A phenylalanine sits at the end of a helix near the C-terminus of our target, an HTH araC/xylS-type domain-containing protein from Prauserella muralis. Together with a histidine and several nonpolar side chains, it lines the site where a 92-residue minibinder rests its second and fifth helices. Nothing here is measured at the bench: every structure and outcome is a computed prediction.

Target: MSAMIGKDCGQPAVVLRAVRLMERDPRLGTEKLNALLREAGVGRAVFDDEFALYVGMAPYEYLRVLRLSQVHAELAAARPERTRPEAVARRWGFRYGTAFVRWYSQQFAELPAQTLRG

Starting binder: MKSVEERVEEFLEELEKQPSREDALRLINRFLKERRGEPREEIAEVYRRLKSPKVRRRLERYVEKNFRDPRARRRFLIIFWLLLRELLELAQ

Predicted structure:
């Protein structure tokens, strides 16, 4: 279900709802997140603190990691001859360059092209 | 031929020996690549076994032993879990 499986003790309900929403929509925009917070009656600063406490990173960072994992999953499943890593990364909102490739490899211990090769 | 249980146990034993995050991640990626071409039922069982609370506790002990920074521990577990979700896609 959630990437944070088994970690539901003591967590604020709004953080769990946000995590689930982000996992369903890794491109989640500020508008939808703010709507969730308004519905829950929770201020943004309080939410950011609680999210960081229970998730271990800021909400924006988590969304970036989720989008990055989608890049990895698509490259791992793709046919190398029909796929360009640059195009996959751009579909998930990343600029493809040296900084992106370095960050990708820091997270997955391989280059995007290596993931694609299979 | 090794059973799914044996393959998962061997993977976890090798993972627990890795001294660094980078080496652990390389092992995880190799394990996922090796599942390609296996029967979908076996891949689904690999996922179920790796998702179990018993395995989660093993991974928590591994990160406590090998990573001093609590943030690094959580980030590793998050990345591990996100990579395992790829098994669900392979099993479909």
């Amino acid at each position: 279900m959630s990437a944070m499986i088994g970690k539901d003790c003591g967590q604020p309900a709004v953080v769990l709802r946000a995590v689930r929403l982000m996992e369903r929509d890794p491109r989640l925009g500020t508008e939808k997140l703010n709507a969730l917070l308004r519905e829950a009656g929770v201020g943004r600063a309080v939410f950011d603190d609680e999210f960081a406490l229970y998730v271990g990173m800021a909400p924006y960072e988590y969304l970036r990691v989720l989008r990055l994992s989608q890049v990895h999953a698509e490259l791992a499943a793709a046919r190398p001859e029909r796929t360009r890593p640059e195009a996959v990364a751009r579909r998930w909102g990343f600029r493809y360059g040296t900084a992106f490739v370095r960050w990708y490899s820091q997270q997955f211990a391989e280059l995007p092209a290596q993931t694609l090769r299979g | 031929m090794k059973s799914v249980e044996e393959r998962v146990e061997e993977f976890l034993e090798e993972l627990e020996k890795q001294p660094s995050r980078e080496d652990a991640l390389r092992l995880i990626n190799r394990f996922l690549k090796e599942r390609r071409g296996e029967p979908r039922e076996e891949i689904a069982e690999v996922y179920r076994r790796l998702k179990s609370p018993k395995v989660r506790r093993r991974l928590e002990r591994y990160v406590e032993k090998n990573f001093r920074d609590p943030r690094a521990r959580r980030r590793f577990l998050i990345i591990f879990w996100l990579l395992l979700r790829e098994l669900l896609e392979l099993a479909q």

The first design, E86H, leaves predicted binding about where it was. Glu86, on the binder's fifth helix, hydrogen-bonds to the target's His72 and leans against Ala73. Histidine gives up that bond but lies against His72 and Ala76, which suggests the bond is dispensable. The swap is not kept.

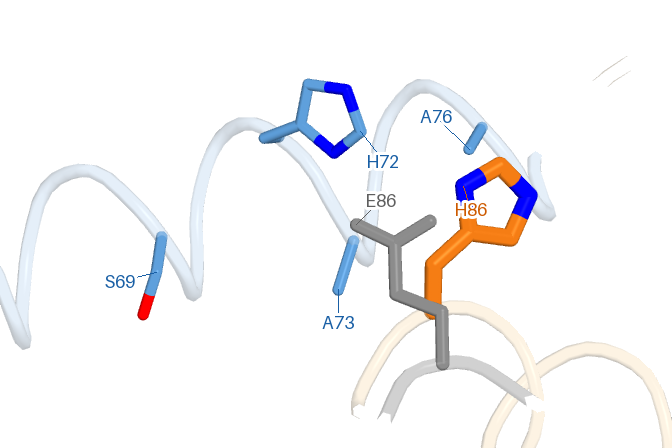
E86H, with the old side chain in gray, the new in orange, and target residues Ser69, His72, Ala73 and Ala76 in blue. These views use one predicted model apiece and draw its polar contacts as dashes; the text goes by what most predictions agree on, which may be fewer bonds.

K33R/R56V brings a large predicted gain. On the second helix, Arg33 does what lysine did, forming a salt bridge with the target's Glu110 and touching Gly118. On the fourth helix, Arg56 sat near the target's Lys7, positive beside positive, whereas valine makes no lasting contact. Relief of that repulsion is a plausible cause, though neither swap is tested alone. The binder also picks up contacts with the target's Met1, Gln107 and Phe108. This becomes the best design so far.

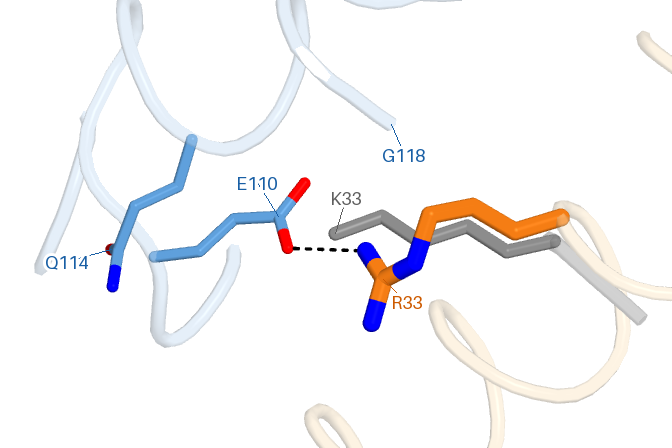
K33R beside target residues Glu110, Gln114 and Gly118.

R26W/L82H/E86N is predicted to bind far worse and is dropped. Binder position 26 only grazes the target's Ala109 with either side chain. His82 still meets the target's Leu66 and Ser69, but a polar ring may suit Leu66 less than leucine did. Asn86 loses the hydrogen bonds to the target's His72 and the Ala73 backbone. The blame cannot be pinned on one swap.

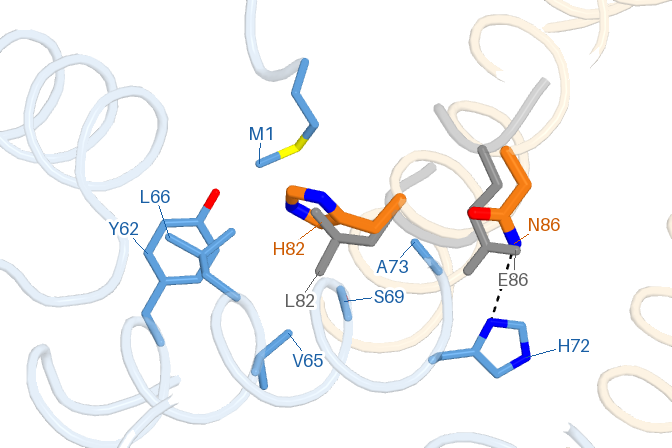
L82H and E86N with target residues including Leu66, Ser69, His72 and Ala73.

With R21Y, the design is expected to be a weaker binder. Arg21, on the second helix, hydrogen-bonds to the backbone of the target's Gln106 and Gln107, near a helix end, where free carbonyls typically welcome a positive donor. Tyrosine finds no stable partner here, so arginine stays.

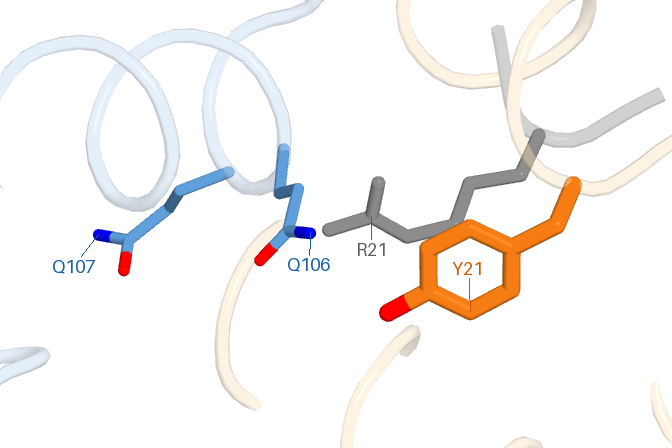
R21Y next to the target's Gln106 and Gln107.

R21T/R33Y/R75H gives a large predicted loss. The three arginines held the target's Gln106 and Gln107 backbone, Glu110 and Glu61, respectively. Losing these charged interactions together may be too much, but the variant cannot be placed reliably, so its new contacts are unknown. It is discarded.

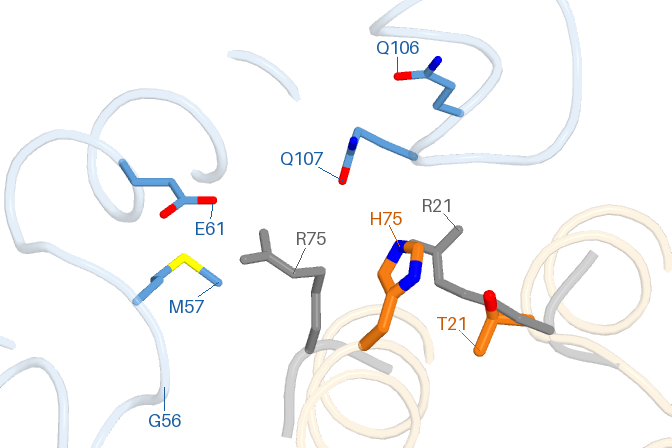
R75H and R21T, laid onto the earlier design's pose, near target residues Met57, Glu61, Gln106 and Gln107.

I79T is predicted to bind worse and is set aside. On the fifth helix, both isoleucine and threonine touch the target's Phe108. The smaller, more polar threonine probably covers the ring less well, and it gains no hydrogen bond in return.

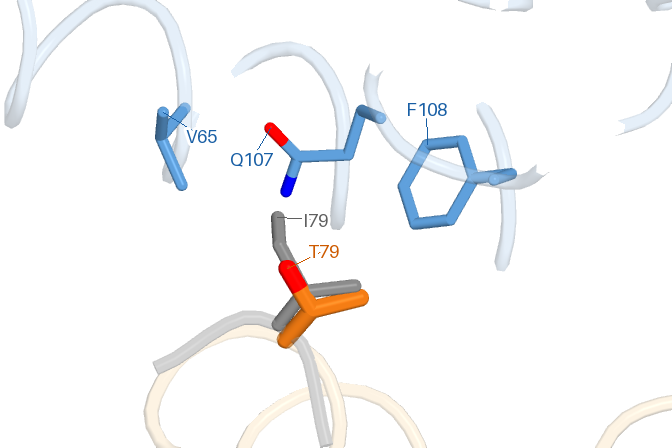
I79T among target residues Val65, Gln107 and Phe108.

R21Y/L25M/R75L is expected to be a stronger binder. This time Tyr21 lies against the target's Gln107 and bonds to its backbone, while Met25 takes over leucine's contacts with the target's Phe108 and Ala109. Leu75 trades arginine's contacts with the target's Met57 and Glu61 for a nonpolar one with Val65, and the binder's Arg71 picks up the salt bridge to Glu61. Since R21Y alone was a loss, its companions seem to matter, though their shares are unclear. All three swaps are carried forward.

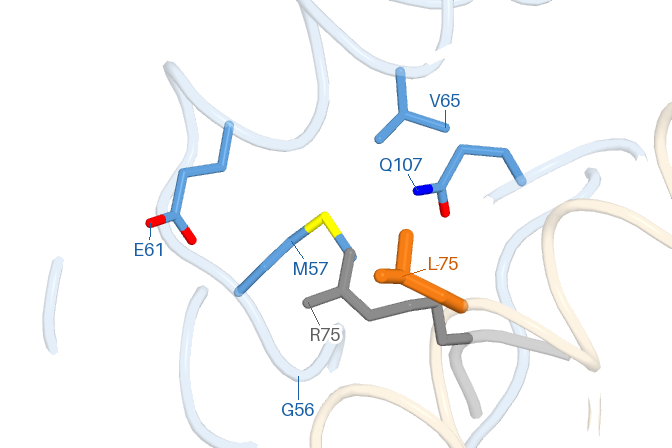
R75L with the target's Met57, Glu61, Val65 and Gln107.

I79T, tried on this new background, is a predicted gain. Threonine keeps the contact with the target's Phe108 and now also touches and hydrogen-bonds to Gln107. The binder's Tyr21 and Leu75 both touch that glutamine and may help position it, giving the hydroxyl the partner it lacked before. Thr79 joins the best design so far.

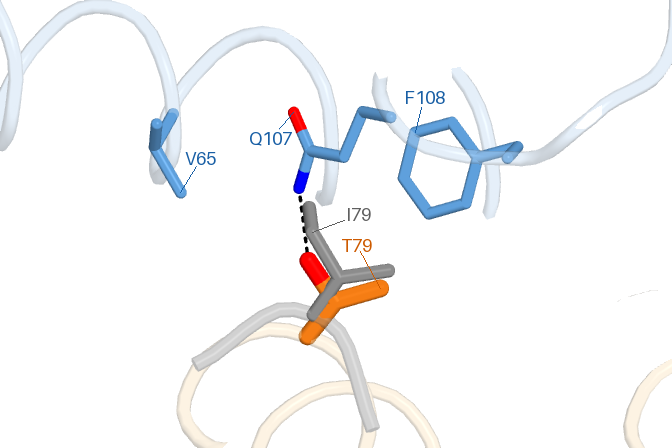
I79T and the target's Val65, Gln107 and Phe108.

For M25L/W81Q/L83Q, the predicted loss is large, and no trustworthy arrangement of the complex emerges. Leucine has already served at binder position 25, so suspicion falls on the glutamines. They put polar amides where Trp81 touched the target's Met1 and where Leu83 nestled against the target's His72 and Phe108. None of the swaps is kept.

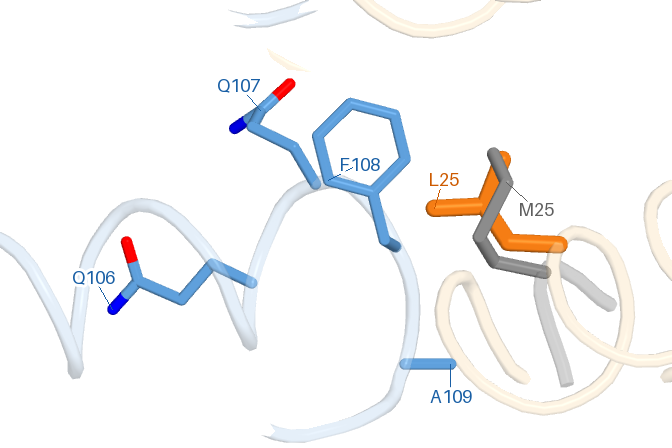
M25L near target residues Gln107, Phe108 and Ala109.

R33G/R36L is expected to weaken binding. Arg33 paired with the target's Glu110, and Arg36 donated a hydrogen bond to the backbone of the target's Ala76. Glycine and leucine can do neither job and make no consistent contact, which likely explains the loss. Both arginines stay.

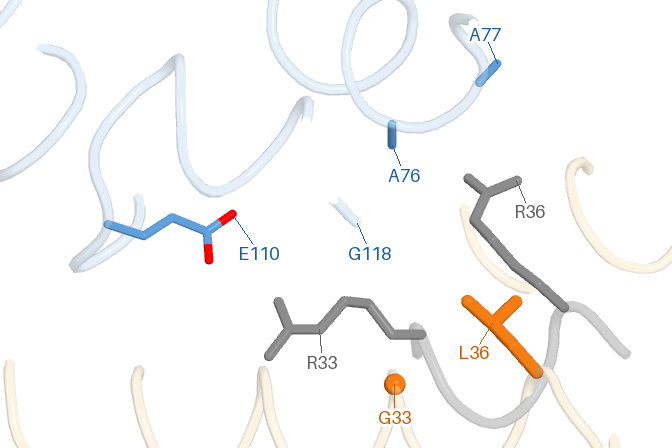
R33G and R36L with target residues Ala76, Ala77, Glu110 and Gly118.

K51I makes no real difference to predicted binding and is not adopted. The position lies on the binder's third helix, where neither lysine nor isoleucine holds on to the target.

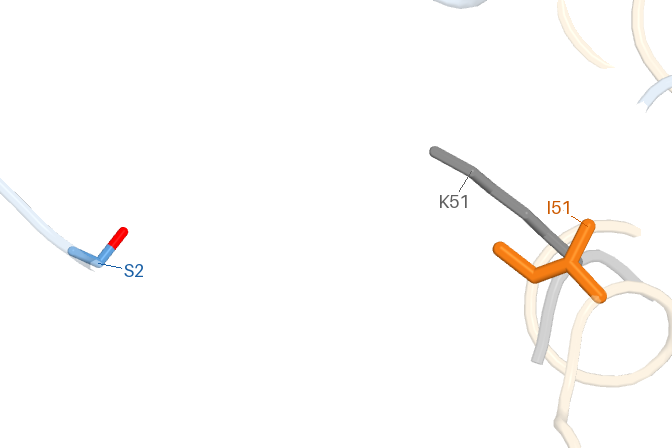
K51I and the target's Ser2.

L83P/E86N is expected to be a much weaker binder and is rejected. The binder shifts on the target, with Pro83 touching the target's His72 and Ala73 but no longer Phe108. Asn86 keeps a contact with Ala73 and loses glutamate's hydrogen bonds. Proline also lacks the backbone hydrogen a helix relies on, so it may distort the fifth helix.

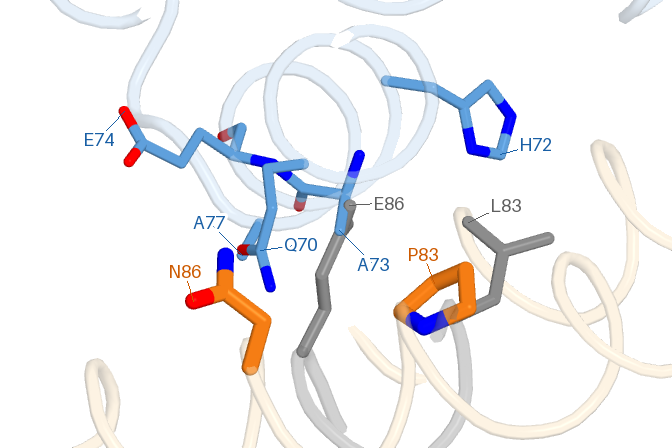
E86N and L83P, with the old binder laid onto the new pose, near target residues His72, Ala73 and Ala77.

R33Q/L83F is predicted to bind far worse, so neither swap stays. The binder's placement is too uncertain to read new contacts. Glutamine lacks the charge that paired with the target's Glu110, and phenylalanine may be too bulky for leucine's place against the target's His72 and Phe108. Either could be responsible.

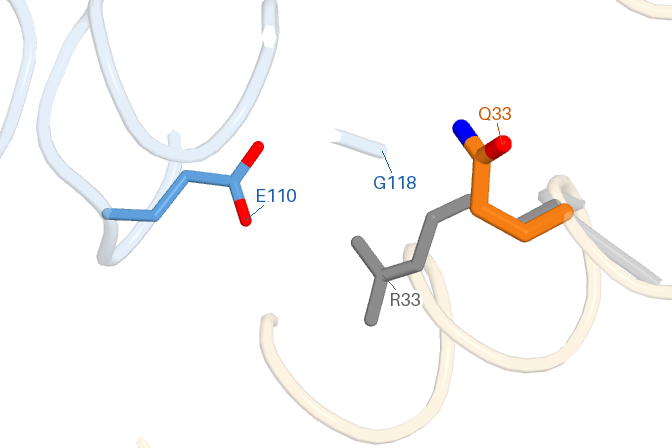
R33Q, laid onto the earlier design's pose, beside the target's Glu110 and Gly118.

E22F/M25S/L83T produces a large predicted loss, again without a dependable pose, and is dropped. The original side chains together covered the target's Ala109, Phe108 and His72. Serine and threonine are shorter and more polar than those they replace, and probably leave Phe108 poorly covered.

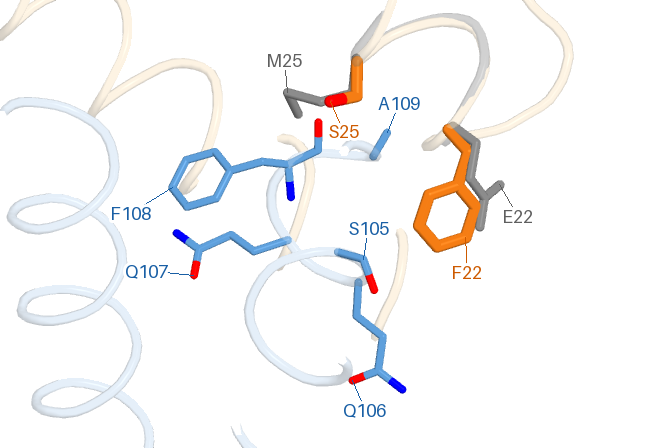
E22F and M25S, laid onto the earlier design's pose, near target residues Gln107, Phe108 and Ala109.

With W81F/E86N, predicted binding holds roughly level, and the best design so far stands. The ring at binder position 81 moves from the target's Met1 to Met4, while Asn86 hydrogen-bonds to the target's Ser69 instead of His72 and Ala73. Asparagine's being tolerated here hints that its companion swaps drove the earlier losses.

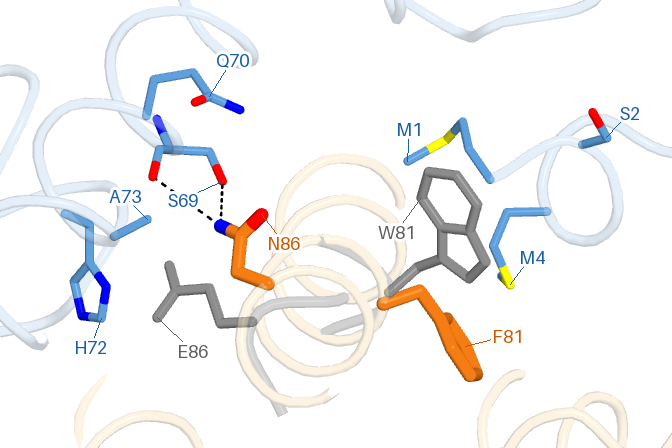
E86N and W81F with target residues including Met1, Met4, Ser69 and His72.

L83S on its own is predicted to bind far worse and is not kept. Serine hydrogen-bonds to the target's His72 and touches Ala73, but leucine's contact with Phe108 is gone. The binder slides into a different pose, and its Thr79 loses hold of the target's Gln107. A new hydrogen bond apparently cannot replace well-fitted nonpolar bulk here.

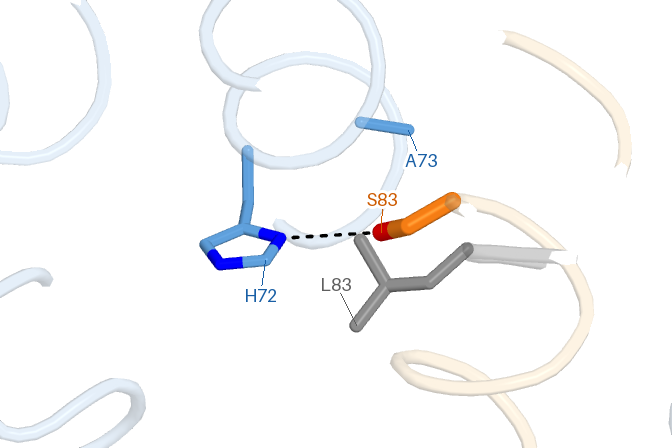
L83S, with the old binder laid onto the new pose, beside the target's His72 and Ala73.

V56W is expected to bind about as well as before. Tryptophan reaches the target's Met4 and Ile5, which valine does not, but the binder's Leu77 loses its own contact with Met4. The changes may cancel, and valine stays.

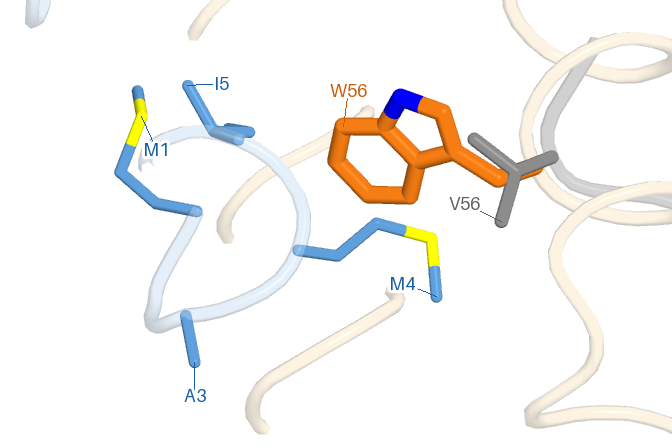
V56W with target residues Met1, Ala3, Met4 and Ile5.

R74I leaves the prediction essentially unchanged and is not carried forward. Arg74, on the fifth helix, touches the target's Val55 and bonds to its backbone, whereas isoleucine rests against neighboring Gly56. That hydrogen bond seems replaceable.

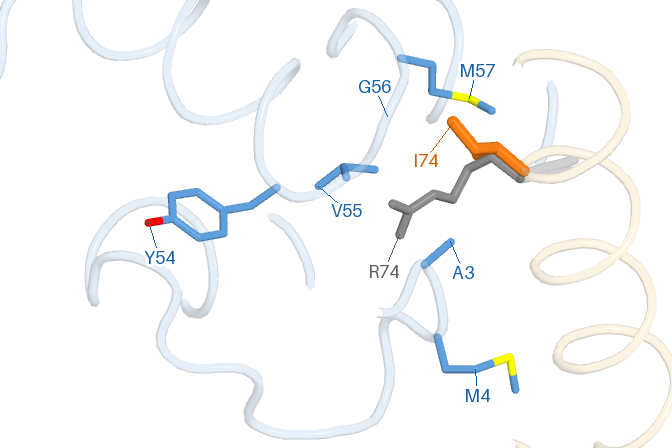
R74I near the target's Tyr54, Val55, Gly56 and Met57.

The best design overall carries R21Y/L25M/K33R/R56V/R75L/I79T. It is predicted to bind far better than the start, with a confidently modelled interface.

Final binder: MKSVEERVEEFLEELEKQPSYEDAMRLINRFLRERRGEPREEIAEVYRRLKSPKVVRRLERYVEKNFRDPRARRLFLITFWLLLRELLELAQ

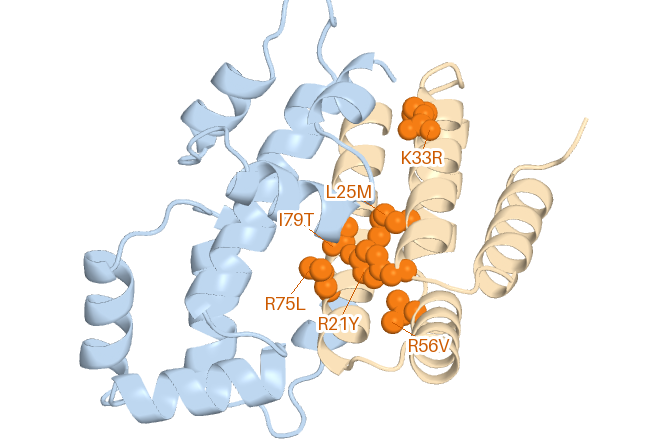
The final complex, with the target in pale blue, the binder in pale orange and the side chains that differ from the start as orange spheres.

The predictions favor a binder that covers the target's Phe108 with well-fitted nonpolar side chains. Binder Leu83, touching both that ring and His72, is the clearest case: serine alone brings a large predicted loss, as does every combination that replaces it. Methionine or leucine at binder position 25 adds cover from the second helix, while Leu75, Ile78 and Leu82 meet the target's Val65, Tyr62 and Leu66.

Around this core, the predictions favor polar groups with partners: a positive residue at binder position 33 for the target's Glu110, Arg36 for the backbone of the target's Ala76, and Tyr21 and Thr79 for the target's Gln107. Those last two depend on their neighbors, since each was a predicted loss when first tried alone. Binder positions 51, 74, 81 and 86 appear more forgiving. The things to avoid are small, polar or helix-breaking residues at 83, stripping the second helix of its target-facing arginines, and probably a positive charge at 56, near the target's Lys7.